# Nanobody replacements against carboxymuconolactone decarboxylase, mutant by mutant

The target is a carboxymuconolactone decarboxylase from Desulfovibrionaceae; the sequence may be one domain of it.

Target sequence: MFLLDTQTRETAQGTVAEIFNAIPAQIDIPVPLQLMSASPGLMERQMQTIGYFRGHDRLSPALLASIRYVVSERIGYAPCSIFNAALLRAQGMSEAEIASLSCKPSETPLDETEAALLAFVTKSMEAPESVTRADIDALIEMGWRQSDILDAATQASNMMAAAHLNRVFVRP

Starting nanobody, numbered sequentially along the chain as shown: QVQLVESGGGLVQPGGRLRLSCAASGFTFSDWAMQWYRQSPGTERELVAAIRAGDGATDYGDSVKGRFTISRDNAKTTVYLEMNSLKPEDTATYYCSAVKKDTLYWGRGTQVTVSS

A model of the two together, with the target as the first chain:
């Protein structure tokens, strides 16, 4: 139940209808996306951001799903954890490897540079004030661009913000 | 339109066997990973088994490893779950899913009840 007036596939108009129509009819509209329909202008901008990450040419789908999985586990959001774990399984990660993402990313199929970036994202969530120039320089030396580092951290921050908004406006 | 339809659930005695099927349509089945999940009342949905597209590699949840076998028939666009040595703890609704890139579809589920 939403505390705001949201739109549905049946009631949606304009940009919201276009966004909902791009989702196959047999897939339920995700709760965070339905919440955004209360603010169509913001929803449109957020969909553009989602598209940027879906088409990312430097952060692999496995790395992005790993970031989302680690964040969802830390905030206790089971639907997001289940979704991202399913994507990781489809890409070849075992249950043991998925379970290792938050504590031992070097013990997963992520390569060394991806594991380092995931570890950085984890640090940025747990102890943002402890991040130093040395942390950034180490990632750049591995071949990451500063835009990659910001994008990875932004993926995590955006999920934390979305989870908070669901707690504010969505009731069981 | 995508459809995943599970069948083969039912009531079975402990130690029994069941075979679940998930008939898929509306997408290029051979390109998609297929997975089985289950959910008991009061619990979160958990992985049972997964089978990749391409190479067909499989993985299993710890509680079913050695007892359950996932397989797929690309010609019939169907994924199967062979369940052997069933226990009361296997009682759940079993869901089929199809996964490719950032898209996941769910079936409606089929009930499996293991009871003496």
């Amino acid at each position: 139940m939403f505390l705001l007036d949201t739109q549905t596939r049946e009631t949606a108009q304009g940009t919201v209808a276009e966004i909902f129509n791009a989702i196959p009819a047999q897939i339920d509209i995700p709760v965070p996306l339905q919440l955004m329909s209360a603010s169509p202008g913001l929803m449109e901008r957020q969909m553009q951001t989602i598209g940027y990450f879906r088409g990312h040419d430097r952060l692999s789908p496995a790395l992005l799903a790993s970031i989302r999985y680690v964040v969802s586990e830390r905030i206790g959001y089971a639907p997001c954890s289940i979704f991202n774990a399913a994507l990781l399984r489809a890409q070849g990660m075992s249950e043991a490897e998925i379970a290792s993402l938050s504590c031992k990313p070097s013990e997963t199929p992520l390569d060394e540079t991806e594991a380092a970036l995931l570890a950085f994202v984890t640090k940025s969530m747990e102890a943002p004030e402890s991040v130093t120039r040395a942390d950034i320089d180490a990632l750049i030396e591995m071949g990451w661009r500063q835009s990659d580092i910001l994008d990875a951290a932004t993926q995590a921050s955006n999920m934390m913000a979305a989870a908070h908004l669901n707690r504010v406006f969505v009731r069981p | 339109q995508v459809q995943l339809v599970e069948s083969g659930g039912g009531l079975v005695q402990p130690g029994g066997r069941l075979r679940l099927s998930c008939a898929a349509s509306g997408f290029t089945f051979s390109d998609w990973a297929m997975q089985w999940y289950r959910q008991s009342p009061g619990t979160e949905r958990e992985l049972v088994a997964a089978i990749r597209a391409g190479d067909g590699a499989t993985d299993y949840g710890d509680s079913v490893k050695g007892r359950f076998t996932i397989s797929r028939d690309n010609a019939k666009t169907t994924v199967y779950l062979e369940m052997n040595s069933l226990k009361p703890e296997d009682t759940a609704t079993y869901y089929c899913s199809a996964v490719k890139k950032d898209t996941l579809y769910w079936g409606r589920g089929t009930q499996v009840t293991v009871s003496s």

Everything below about structure or binding is computed from modelled complexes of the nanobody and the target, and none of it has been measured.

## V99L + K101Y

The double replacement V99L and K101Y leaves the nanobody a much weaker predicted binder. Both positions are in CDR3. In the reference, V99 packs against A86, L87 and A90 on a target helix, while K101 only comes near L87. With both changes in, the model no longer settles on a trustworthy placement for either residue. Leucine is bulkier than valine, so crowding at 99 is a possible cause, but the pair can't be separated here. The reference stays as it was.

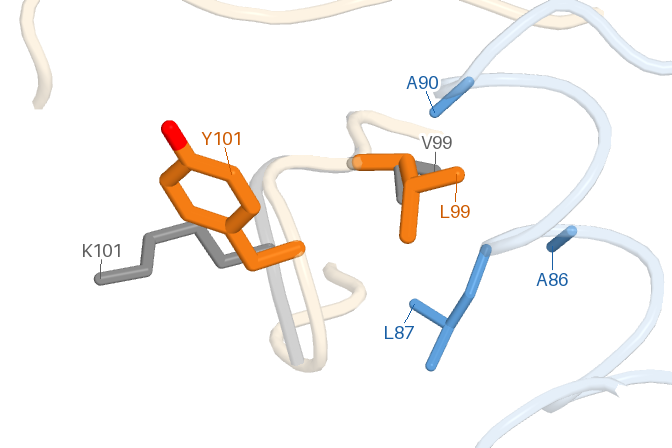
V99L and K101Y laid onto the earlier design's pose, with the old side chains gray, the new ones orange and target residues A86, L87 and A90 blue. Only one of the repeated predictions is pictured each time, with dashes for its possible hydrogen bonds; only those that persist from model to model count as bonds in the text.

## L104E

For L104E, predicted binding to the target is far lower. L104, also in CDR3, rests its greasy side chain on the target's F83. Glutamate brings a negative charge to that spot, and no reliable pose comes out of the model. My inference is that a charged group pays too much to leave water for an aromatic neighbour. The original leucine is kept.

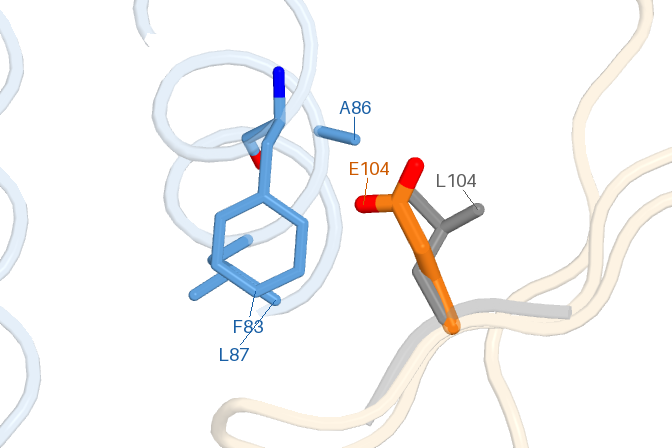
L104E laid onto the earlier design's pose, near target residues F83, A86 and L87.

## L104R

Curator note — with L104R in place, the nanobody plausibly binds the target far worse, going by the prediction. The contact at stake is again the binder's L104 against the target's F83. Arginine is long and positively charged, and the modelled placement is again unreliable. Since the opposite charge does no better at this position, the likely problem is charge itself rather than its sign. L104 remains in the reference.

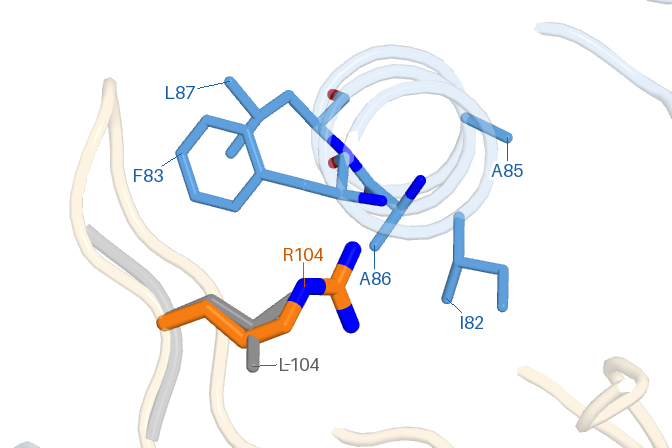
L104R laid onto the earlier design's pose, near target residues I82, F83, A85, A86 and L87.

## L104V

I'd call L104V a clear loser for predicted binding to the target. This is the gentle version of the experiment: valine is as nonpolar as leucine, only smaller. Even so, the model can't place it with confidence against F83. The probable reason is lost reach, with the shorter side chain filling less of the space beside the aromatic ring. The reference is unchanged.

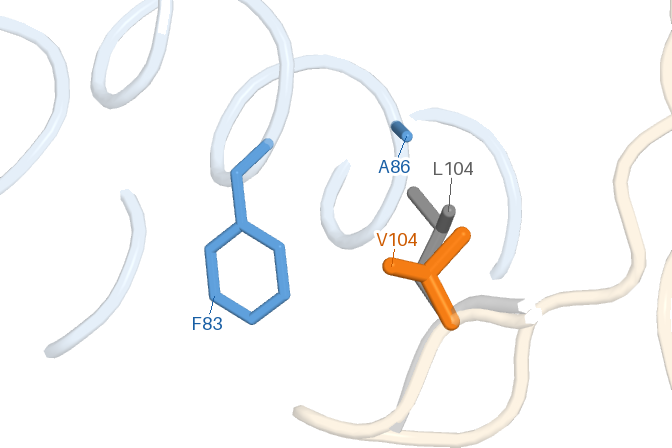
L104V laid onto the earlier design's pose, near target residues F83 and A86.

## Y105R

Under Y105R, the predicted interface with the target will become much weaker. Y105 sits near the end of CDR3 and packs on P24 and I27, two nonpolar residues in a target loop. Arginine swaps an aromatic ring for a flexible charged chain, and the model loses a dependable pose. Neither P24 nor I27 offers a charge to pair with it, which probably counts against the mutant. Y105 stays.

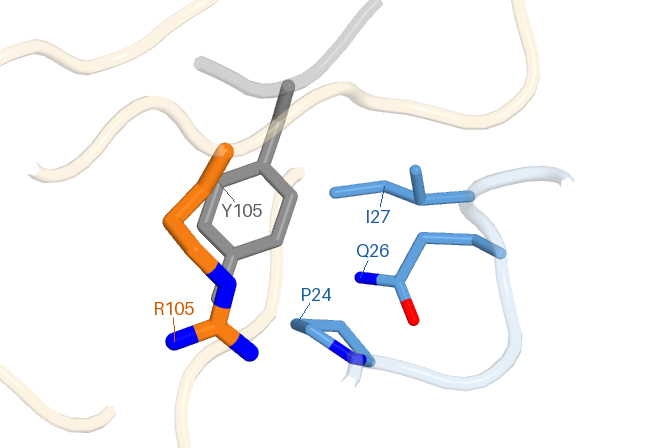
Y105R near target residues P24, Q26 and I27.

## K101D + D102E

Replacing K101 with D and D102 with E leaves the nanobody a stronger predicted binder. Before, D102 packs on the target's R54 and forms a salt bridge with it. Afterwards, E102 forms its salt bridge with R68 instead, while D101 stays only loosely near L87. Elsewhere, the side chain of R52 in CDR2 gains an H-bond to the backbone of G92. Swapping a lysine for an acid near arginine-rich target surface may help through charge, though the two edits aren't separated. Both are carried forward into the new reference.

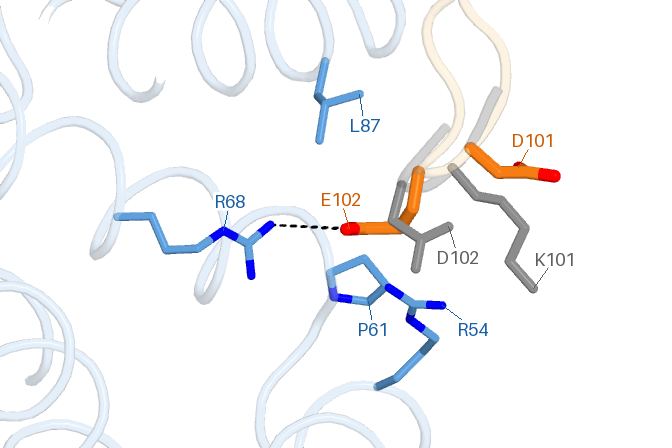
K101D and D102E near target residues R54, P61, R68 and L87.

## R52H + L104V

For R52H together with L104V, predicted binding to the target is lower. H52 still packs on G92, but the H-bond that R52 makes to that residue's backbone is gone. V104 keeps its packing on F83, so this time the smaller side chain is at least placed. The missing H-bond may explain part of the drop, and the trimmed leucine may explain the rest; this mutant can't say which matters more. Neither replacement is kept.

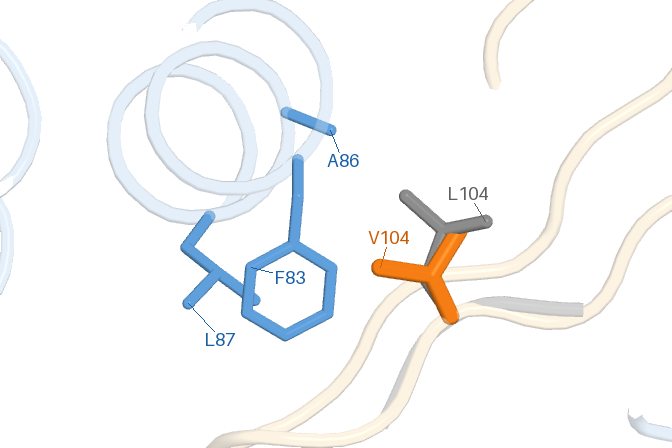
L104V near target residues F83, A86 and L87.

## L47I + A53S + T103L

Curator note — with L47I, A53S and T103L in place, the nanobody plausibly binds the target better, on the model's evidence. I47, a framework residue, packs on R89 and E95 just as L47 does, and position 53 in CDR2 has no steady target contact either way. The visible change is in CDR3: T103 only comes near L87, whereas L103 packs on P24. Alongside that, E102 now bridges both R54 and R68, and L104 reaches A86 as well as F83. The R52 H-bond to G92 is lost, so it isn't essential to the gain. The extra nonpolar contact from L103 is a reasonable suspect, but the credit belongs to the set. All three are carried forward.

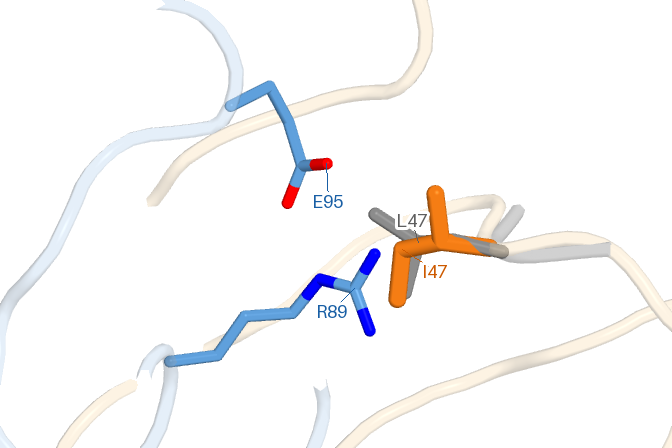
L47I near target residues R89 and E95.

## R52E + Y105P

I'd call R52E plus Y105P a loser for predicted binding to the target. E52 still packs on G92, as R52 does. Y105 in the reference covers P24, Q26 and I27, while P105 touches only I27. Proline is smaller and has no aromatic ring, so shrunken coverage of the loop is the likeliest reason, with the charge reversal at 52 an unresolved second factor. The reference keeps R52 and Y105.

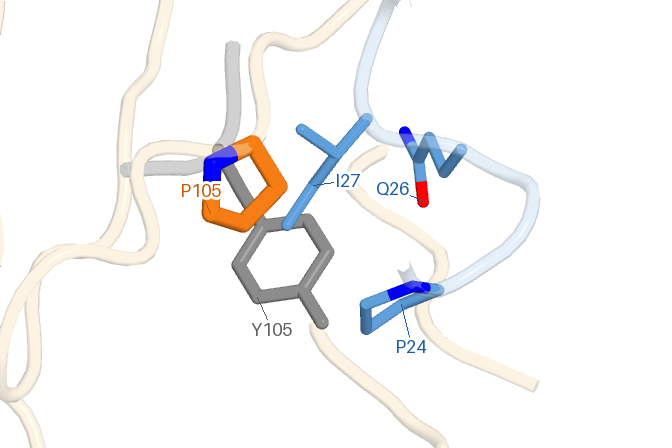
Y105P near target residues P24, Q26 and I27.

## I47D

Under I47D, the predicted interface with the target will become much weaker. I47 lays a branched, nonpolar side chain against R89 and E95. Aspartate is shorter and negatively charged, and the model finds no placement it can stand behind. R89 might seem to invite an acid, but E95 carries the same charge as the newcomer, so repulsion there is a plausible cost. I47 stays.

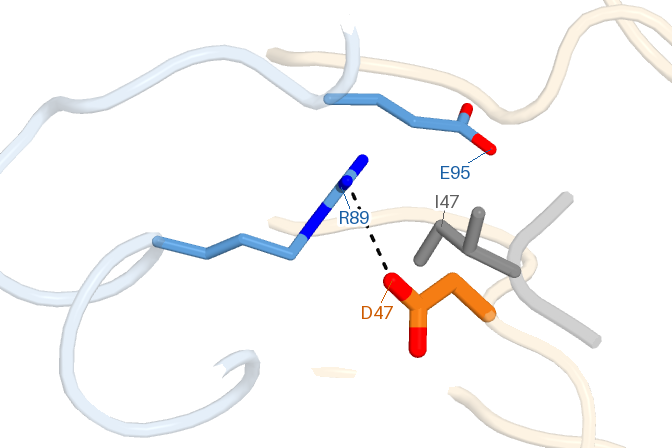
I47D near target residues R89 and E95.

## V99A + D101S + L103F

The trio V99A, D101S and L103F leaves the nanobody a far weaker predicted binder. V99 packs on A86, L87 and A90; A99 merely skims A86 and A90. L103 packs on P24, while F103 drops that contact and sits loosely near L87. S101 makes only slight contact, much as D101 does. E102 packs on R54 but gives up its salt bridge with R68. Lost nonpolar contact at 99 and 103 is the likely theme, without a way to divide the blame. None of the three is adopted.

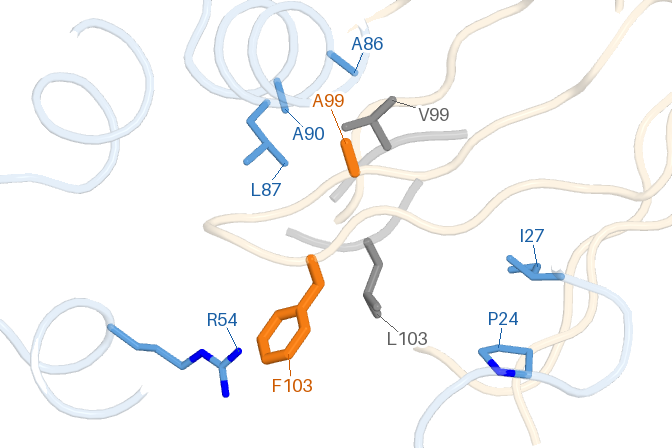
V99A and L103F near target residues P24, I27, R54, A86, L87 and A90.

## V99F

For V99F, predicted binding to the target is far lower, and here the edit stands alone. F99 does find partners, packing on F83, A86 and L87, but it loses A90. Around it, A33 also loses A90, and Q35 loses both its packing on A86 and its side-chain H-bond to the A86 backbone. Several new contacts appear, including Y37 on I82, yet they don't rescue the prediction. The ring is probably too large for this spot and disturbs its neighbours. V99 is retained.

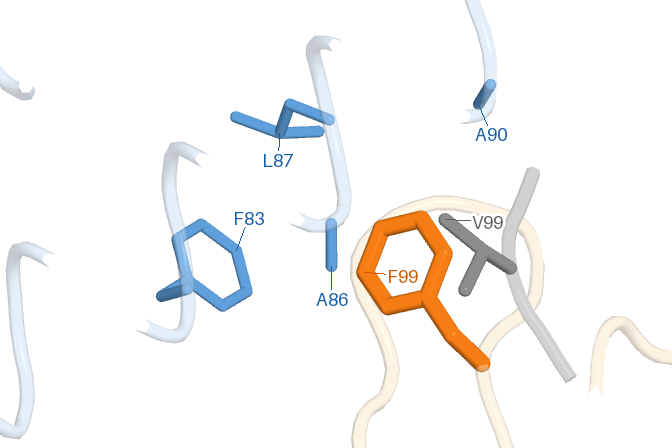
V99F near target residues F83, A86, L87 and A90.

## I47L + E102D + L104M

Curator note — with I47L, E102D and L104M in place, the nanobody plausibly binds the target far worse, as modelled. L47 and M104 keep the packing of the residues they replace. D102 holds its salt bridge with R54 but loses the one with R68, and L103 loses P24. R52 regains its H-bond to G92, which evidently doesn't compensate. Aspartate is one carbon shorter than glutamate, so reduced reach is a fair guess for the lost bridge, though three edits share the result. The reference is unchanged.

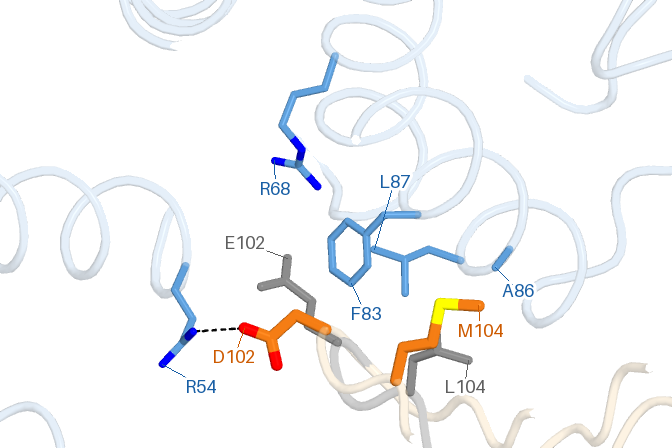
E102D and L104M near target residues R54, R68, F83, A86 and L87.

## K100Y + E102A

I'd call K100Y plus E102A a heavy loser for predicted binding to the target. Position 100 has no steady target contact before or after. E102 bridges R54 and R68, and A102 has no charge with which to do either; it only grazes R54, F83 and L87. Losing both salt bridges is the most natural explanation, with K100Y not formally excluded. E102 stays.

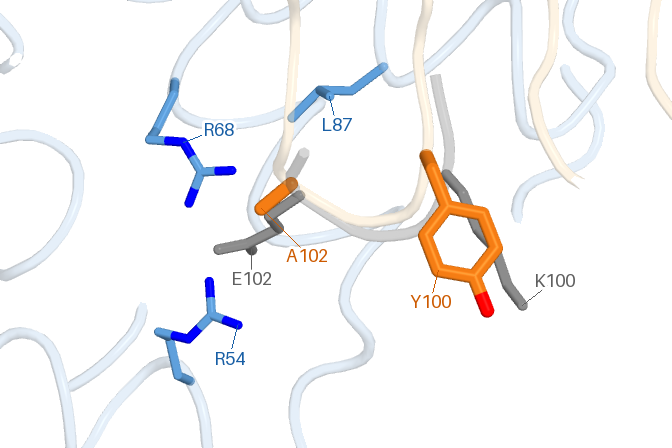
K100Y and E102A near target residues R54, R68 and L87.

## R52V

Under R52V, the predicted interface with the target will become stronger. R52 packs on G92, whereas V52 has only light contact with R89, A90 and G92. On contacts alone this looks like a small loss, so they don't explain the improvement. V52 is carried forward into the reference.

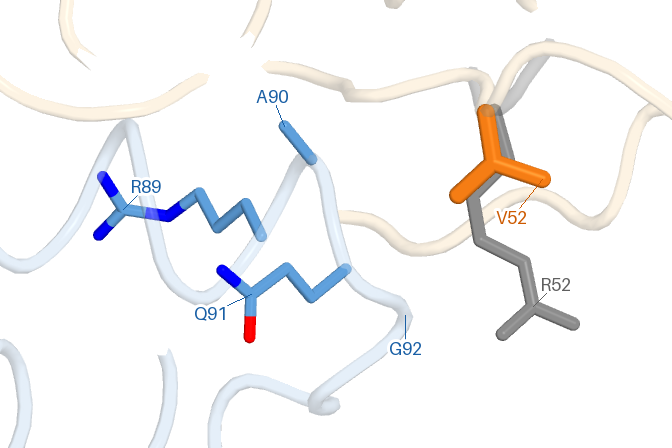
R52V near target residues R89, A90, Q91 and G92.

## A50V + D101E

A50V with D101E leaves the nanobody a much weaker predicted binder. A50, in CDR2, packs its small side chain on R89, and D101 sits only loosely near L87. Neither replacement gets a reliable placement. Valine's added bulk at 50 could be the trouble, but D101E came along with it. Both original residues stay.

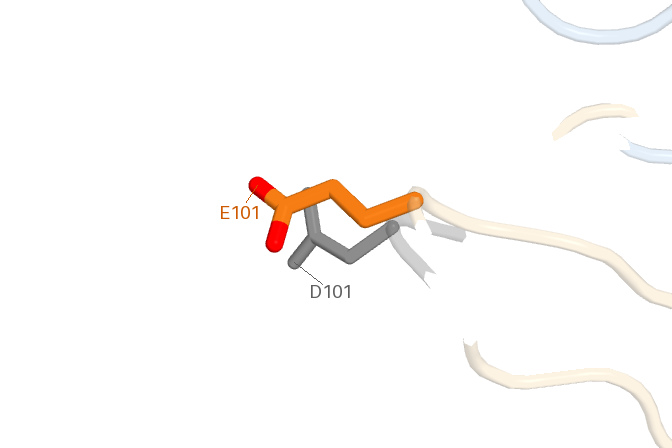
D101E laid onto the earlier design's pose, with no target residue close enough to be drawn.

## L104N

For L104N, predicted binding to the target is far lower. L104 now packs on both F83 and A86. Asparagine is close to leucine in size but polar, and the model can't position it confidently. That points to polarity as the likely fault. L104 is kept.

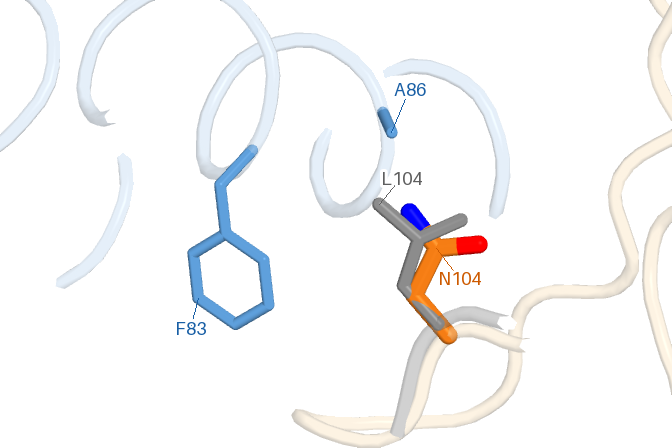
L104N laid onto the earlier design's pose, near target residues F83 and A86.

## I47Y + L104Y

Curator note — with I47Y and L104Y in place, the nanobody plausibly binds the target far worse, according to the model. I47 packs on R89 and E95, L104 on F83 and A86, and neither tyrosine earns a confident pose. Both are much larger than what they replace, so crowding is a sensible inference, at one site or both. The reference survives intact.

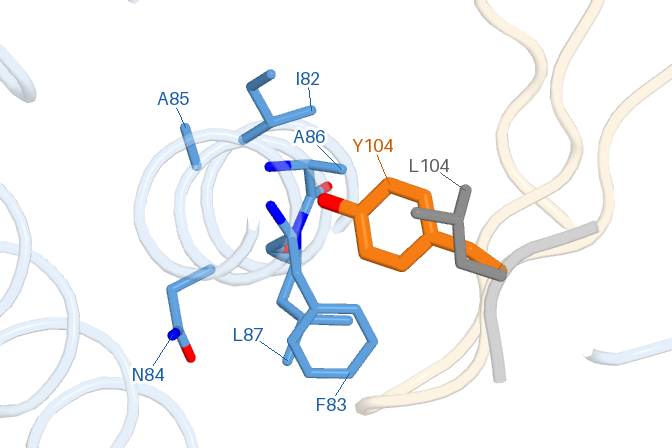
L104Y laid onto the earlier design's pose, near target residues I82, F83, N84, A85, A86 and L87.

## The final design

The overall best is the R52V mutant, which also carries L47I, A53S, K101D, D102E and T103L. It is predicted to bind far better than the starting nanobody, through an interface modelled with confidence.

Final nanobody: QVQLVESGGGLVQPGGRLRLSCAASGFTFSDWAMQWYRQSPGTEREIVAAIVSGDGATDYGDSVKGRFTISRDNAKTTVYLEMNSLKPEDTATYYCSAVKDELLYWGRGTQVTVSS

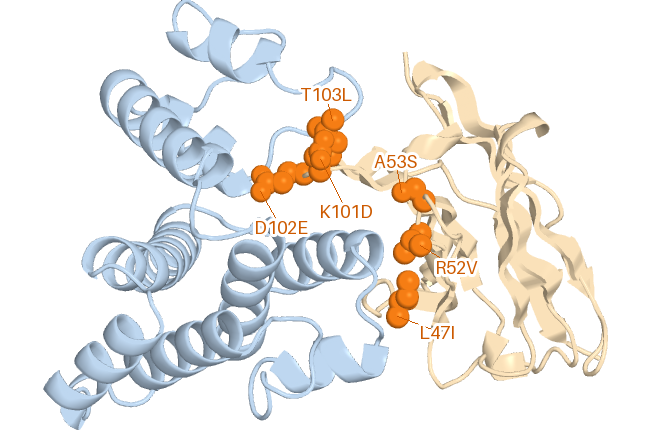
The whole final complex, with the target pale blue, the nanobody pale orange and the side chains that differ from the start shown as orange spheres.

## What this target wants from a binder

The predictions favor a mostly nonpolar CDR3 with one well-placed acid. Position 104 is the strictest: leucine suits F83 and A86, while charged, polar and smaller replacements all fare badly alone, and tyrosine fails in company. Position 99 wants a mid-sized nonpolar side chain against A86, L87 and A90. Phenylalanine is clearly disfavored there, and alanine and leucine look poor in combinations.

At 102, glutamate is favored for reaching both R54 and R68; shortening or neutralizing it coincides with large losses, though never as a lone edit. Keep an aromatic at 105 for the loop at P24 to I27, and avoid arginine there. Leucine at 103 adds contact with P24, but its own share of the gain is untested.

In the framework and CDR2, position 47 favors a branched nonpolar residue beside R89 and E95, and aspartate should be avoided. Small alanine at 50 is the safer choice, on confounded evidence. Valine at 52 is favored over arginine, for reasons the contacts don't show. One loose end is D59: its side chain H-bonds to the backbone of E95, yet sits close to that residue's like charge.